# Reshaping a nanobody's interface with a GFA family protein

The surface this nanobody covers belongs to a GFA family protein from Pseudomonadota. Its strands present a leucine and a tryptophan, and the neighbouring loops add tyrosines and acidic side chains. Every structure and binding outcome described here comes from computation, with nothing measured.

Target sequence: MNGGCLCGYIRYHVSAAVLDAGYCHCRLCQKSSGAPVLAWATVATSAFAYTSGSPAVFHSSATAQREFCPHCGTQLVFRHSREPDWLDFTMASLDEPAQLPPQYHIWIQSRLAWLHLDDTLPQYADSGPDGIYSEINKKVLRR

Starting nanobody: EVQLVESGGGLVQAGGSLRLSCVASGIDPLSVIVAWYRQPPGNERDWVATIFLVGALYADSVKGRFTVSRDNAKNTLYLQMNSLEPEDTATYYCWDRFKDIWGQGTLVTVSS

In silico complex, binder last:
């Protein structure tokens, strides 16, 4: 699978099948993209390579980073420092995104009320690696 | 209130096998993404394996020896550990990634 940013500066290649795919409604995904929800796919870190250009990096927490095109702003990759063996990439940045359907929703507690999706996928209220309500991040900070 | 409960730990000789279980208590199912971690004596928790919707990933130190699986009907995550080595001695924890909850752990001791 191949993908990239809007302006063509960044290209990437995914060399393995995705392990997972889901919707994230968290406030960080909403603010970083300006979209009401982001669709993410998960692959082994070793299966993802930037083939052209270099992303800009924003550290959205002590343990999370978001990678995007410095020229056009397209959101591309999410990495968590505690889960270095896999990453998430934005499904809509794929050249052929329609073949990779999301299978669940996370952070629905911050879903925008005017967004209506009529699927029956599993929903998780306040779950995810972004750390706003994560017990892992709270436990680590205390230790 | 959801709890994760690990079981199946114990003392085993090097080269032996154990199967660990992690059962979610309460009415909520295990999340789509669930993981095994281990904490060797006197050390921090290390990642062992994660099961995703369609696949699994393993730490290099356990690849080919450990297998993670799940039984959705029993709301249970498993870790099959084969060819155990003394370095596998640790307390093993399951972690529900989307609920951000841990079990109490089950101790595995591998003797030489």

Numbering runs sequentially along each chain, without an antibody scheme. Initially, the binder's CDR2 covers target Leu19, Asp20 and Trp86, helped by framework Trp47. CDR1 and CDR3 share target Tyr104 and Tyr124, and CDR3 also reaches target Glu83. Each design is made from and compared with the reference, meaning the best design so far.

## Around the target's tryptophan and tyrosines

V32N/T50F is a poorer predicted binder than the starting nanobody, which remains the reference. Binder Asn32 keeps valine's contact with target Tyr104 but loses the backbone hydrogen bond to Tyr124. Binder Phe50, like threonine, lies against target Trp86. The pose shifts, possibly to accommodate the ring, and a new hydrogen bond from binder Trp47 to target Asp85 apparently fails to compensate.

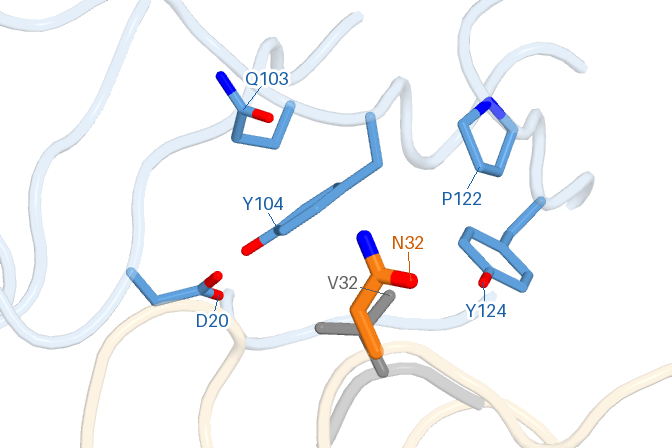
V32N near target Asp20, Tyr104 and Tyr124, with the old side chain gray, the new one orange and target residues blue. Only one of the repeated predictions is pictured each time, with dashes for its possible hydrogen bonds; only those that persist from model to model count as bonds in the text.

S31T/T50Q is much less likely to bind, by the model. In the reference, binder Ser31 rests on target Tyr124 and binder Thr50 on target Trp86. The mutant cannot be placed reliably, so its contacts are unknown; the added methyl or the longer polar glutamine may fit poorly against these rings.

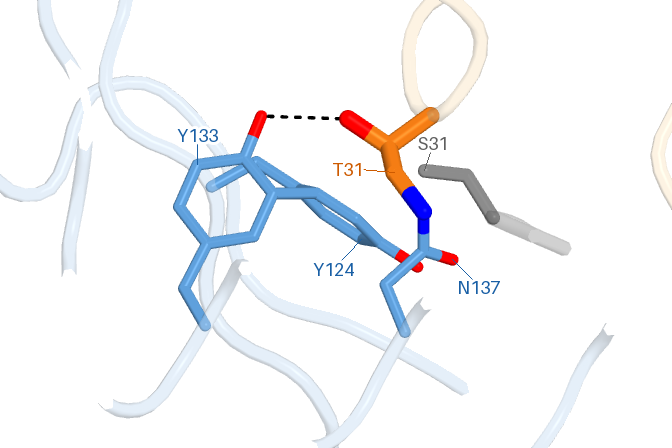
S31T with target Tyr124, Tyr133 and Asn137.

## The strand surface and its acidic neighbour

F52D/R97W is expected to reduce affinity sharply. Binder Phe52 normally spans target Leu19, Asp20, Thr42 and Trp86, while binder Arg97 forms a salt bridge with target Glu83. No dependable pose emerges for the mutant. Aspartate would bring a negative charge beside target Asp20, and tryptophan cannot form the salt bridge, so either could be responsible.

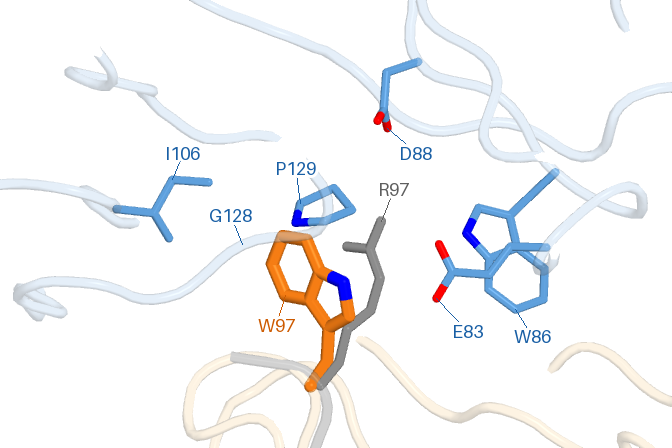
R97W laid onto the reference pose, near target Glu83, Trp86 and Pro129.

F52L/L57E underperforms badly in silico, and its position on the target is uncertain. Leucine keeps binder position 52 hydrophobic but lacks the broad ring. Glutamate replaces binder Leu57, which nestles against target Leu19, Ala44 and Trp86, where burying a charge would probably be costly.

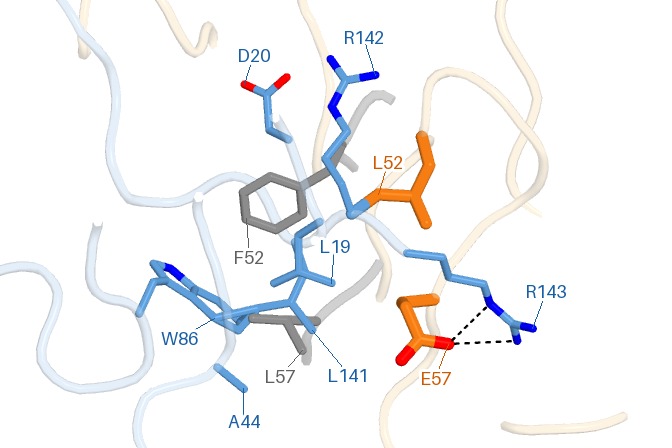
F52L/L57E with target Leu19, Asp20, Ala44 and Trp86.

V54L/W95Y is predicted to bind better and becomes the reference. Binder Leu54 retains valine's packing and backbone hydrogen bond with target Leu19, and its longer side chain also reaches Val18. At binder position 95, tryptophan grazes target Glu83, whereas tyrosine grazes Gly128 and Pro129. The extra hydrophobic contact is a plausible explanation, although the mutations are not tested separately.

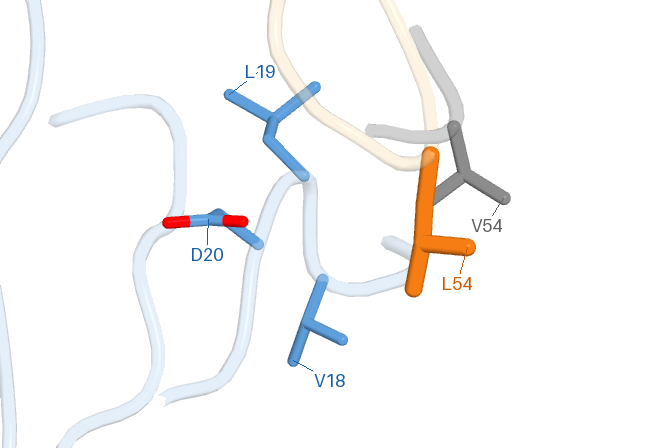
V54L beside target Val18, Leu19 and Asp20.

With T50A/R97N, the nanobody is predicted to bind worse. Binder Ala50 still meets target Trp86. In the new reference, binder Arg97 supplements its salt bridge with packing against target Pro129 and a backbone hydrogen bond to Gly128. Asparagine keeps the Pro129 contact, loses that backbone bond and offers target Glu83 only a neutral hydrogen-bond partner, which may account for the decline. Nearby, binder Phe98 gains contacts with target Ser127 and Gly128, while binder Asp100 leaves Gly128.

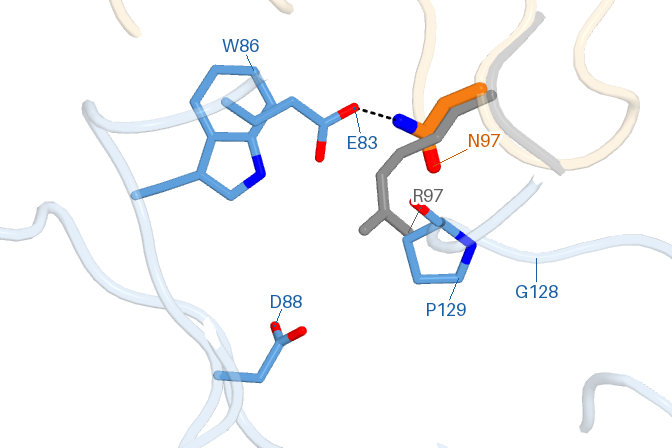
R97N with target Glu83, Gly128 and Pro129.

F52M/R97H makes a far poorer predicted binder. Binder Met52 touches the same target residues as phenylalanine, but binder Trp47 loses target Asp85 and binder Leu57 loses target Ala44. Histidine reduces arginine's network to a hydrogen bond with target Glu83. The missing salt bridge may matter, and a flexible methionine may reach a ring's neighbours without fitting them as closely.

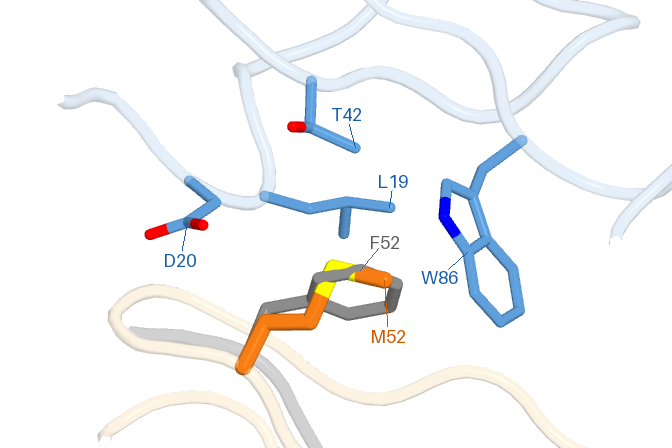
F52M among target Leu19, Asp20, Thr42 and Trp86.

## The CDR3 rim and the hydrophobic patches

Y95D/K99Q is far less likely to bind, by the model, and yields no trustworthy pose. In the reference, binder Tyr95 only brushes target Gly128 and Pro129, and binder Lys99 only brushes target Ser127. Such light contacts do not explain the result. The shift toward negative charge might be unfavourable near this acidic surface, or CDR3 might change shape.

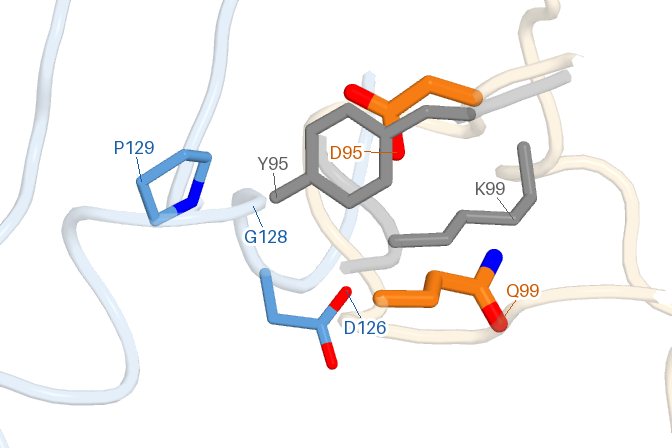
Y95D/K99Q laid onto the reference pose, near target Asp126, Gly128 and Pro129.

For I33V/L57Y, predicted binding is much worse, with no reliable placement. Valine shortens binder Ile33, which starts out against target Asp20. Tyrosine puts a larger, hydroxyl-bearing ring where binder Leu57 meets target Leu19, Ala44 and Trp86, and may crowd that patch.

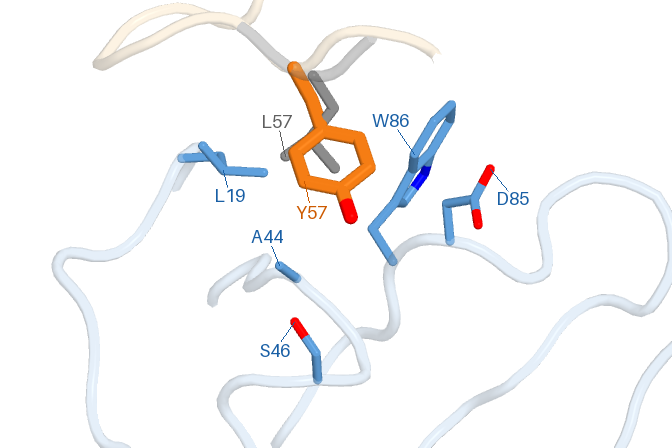
L57Y with target Leu19, Ala44, Ser46 and Trp86.

T50L/F98I is expected to reduce affinity greatly. Binder Phe98 lies against target Tyr104, Ile106 and Tyr124 and bonds to the Gly128 backbone; isoleucine instead meets target Pro129 and Gly131. Binder Leu50 stays on target Trp86, but the pose moves. Despite some new contacts, binder Trp47 loses target Trp86, and binder Leu53 loses its backbone bond to target Leu19. The aromatic ring may help hold the whole binder in register, though Leu50 could also drive the shift.

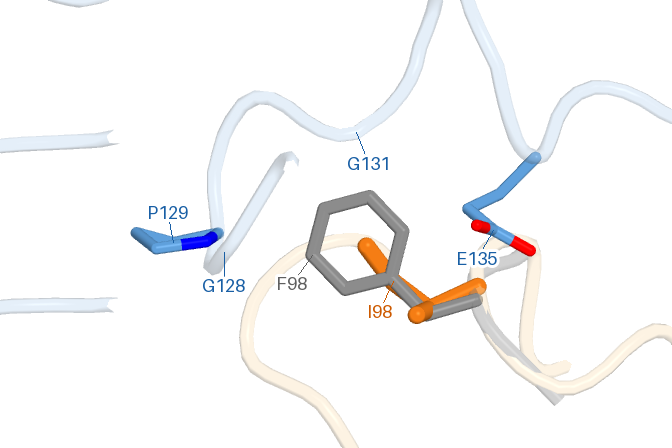
F98I near target Pro129 and Gly131, with the old binder laid onto the new pose.

S31V/L57Y underperforms by a wide margin in silico and cannot be positioned with confidence. Binder Ser31 now only skims target Tyr124, whereas binder Leu57 sits on the target's Leu19, Ala44 and Trp86 patch. Tyr57 has fared poorly with different partners, making it the likelier cause.

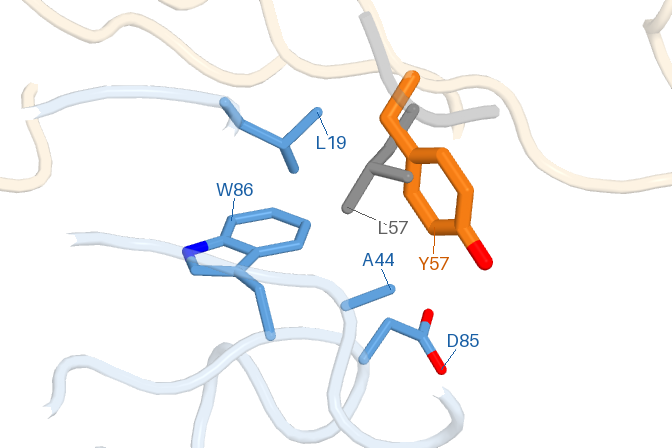
L57Y beside target Leu19, Ala44, Asp85 and Trp86.

G55L/L57R is a much poorer predicted binder, again without a dependable pose. Arginine brings length and charge to the same hydrophobic patch. Binder Gly55 hardly contacts target Leu19, but replacing glycine could restrict the CDR2 backbone. The reference still carries only V54L/W95Y.

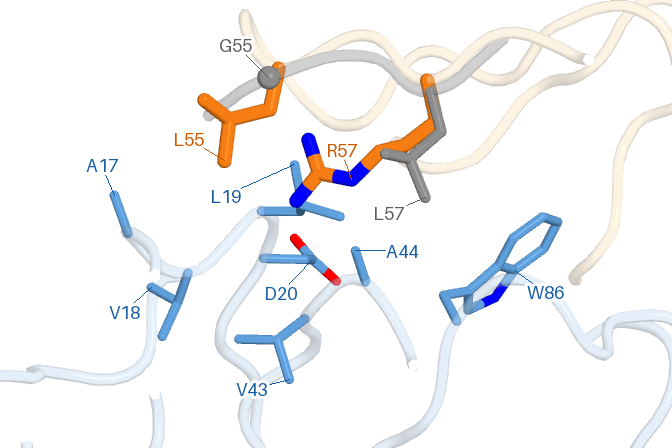
G55L/L57R laid onto the reference pose, near target Val18, Leu19, Ala44 and Trp86.

## Between target Asp20 and Tyr104

D28E/V32P outperforms the reference in silico, and both mutations carry forward. Neither acidic residue at binder position 28 holds a steady target contact, and binder Pro32 lies against target Tyr104 and Tyr124 just as valine does. Binder Leu53 gains target Tyr104 while losing its backbone bond to Leu19. This exchange does not clearly explain the gain; proline may stiffen CDR1 in a suitable shape.

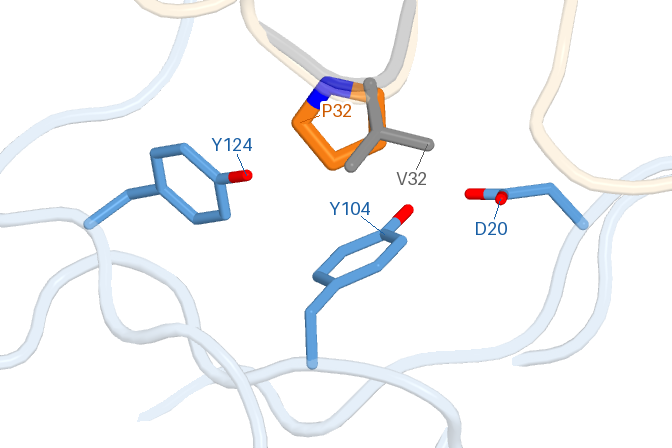
V32P with target Asp20, Tyr104 and Tyr124.

L53P/D100G is expected to enhance affinity and gives the next reference. Binder Leu53 rests on target Gln103 and Tyr104, whereas proline settles against target Asp20, from which binder Ile33 draws back. Binder position 100 has no persistent contact before or after. Proline lacks a backbone hydrogen-bond donor, but that may cost little here, since this position's bond to target Leu19 is already gone.

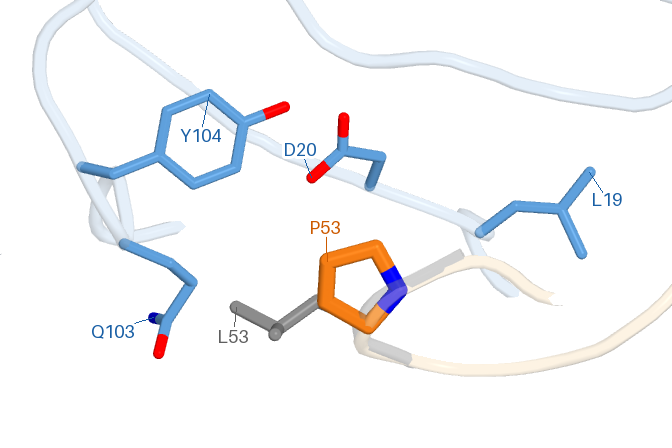
L53P among target Leu19, Asp20, Gln103 and Tyr104.

A56T/G100D leaves predicted binding about unchanged, so the reference stands. Binder Thr56, like alanine, only grazes target Leu19, and the restored binder Asp100 grazes target Gly131. Binder Leu54 gains target Asp20 and Gln103, while binder Pro32 loses target Tyr104. Tolerance of aspartate hints that Pro53 matters more than Gly100, although A56T clouds that comparison.

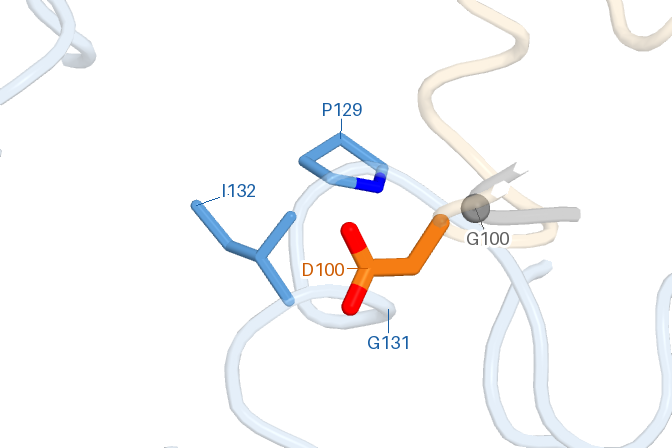
G100D near target Pro129, Gly131 and Ile132.

I33F/G55N is predicted to bind far worse. Binder Ile33 lightly touches target Asp20 and Tyr104, while phenylalanine reaches Trp86 instead. Binder Asn55 meets target Leu19 more fully than glycine, but binder Pro32 loses target Tyr104. Added contact need not help: the larger side chains may crowd their neighbours or strain CDR2.

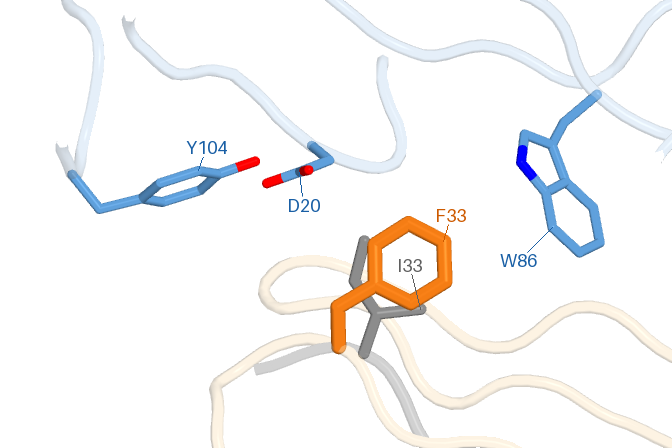
I33F with target Asp20, Trp86 and Tyr104.

## The interface as a whole

The best design carries D28E/V32P/L53P/V54L/W95Y/D100G. It is a far better predicted binder than the starting nanobody, and its interface is modelled with confidence.

Final sequence: EVQLVESGGGLVQAGGSLRLSCVASGIEPLSPIVAWYRQPPGNERDWVATIFPLGALYADSVKGRFTVSRDNAKNTLYLQMNSLEPEDTATYYCYDRFKGIWGQGTLVTVSS

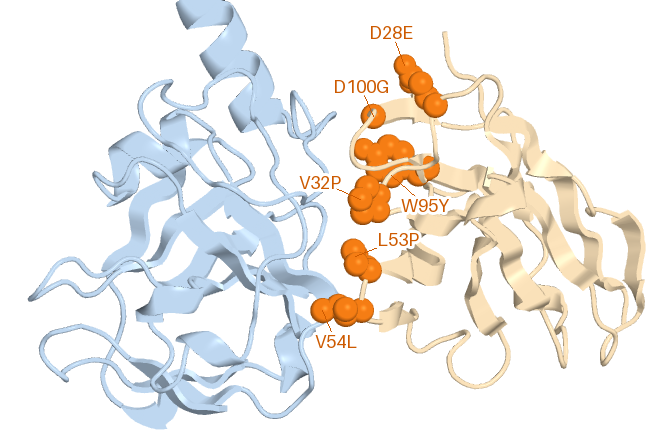
The final complex, with the target pale blue, the binder pale orange and side chains that differ from the start as orange spheres.

Because mutations come in pairs, preferences at single positions remain inferences. On the target's Leu19 and Trp86 surface, the predictions favor a largely hydrophobic binder face: aromatic Trp47 and Phe52, compact Thr50 and aliphatic Leu57. Binder Leu54 extends that cover to target Val18 while keeping a backbone bond to Leu19.

On the target's loops, they favor positively charged binder Arg97 opposite Glu83 and aromatic binder Phe98 against Tyr104, Ile106 and Tyr124. Proline appears to suit binder position 32, against the target's tyrosines, and position 53, against its Asp20.

The predictions argue against charge or a large ring at binder position 57, removing the rings at 52, 95 or 98, and giving up the charge at 97. They also favor leaving binder Ser31, Ile33, Thr50 and Gly55 as they are.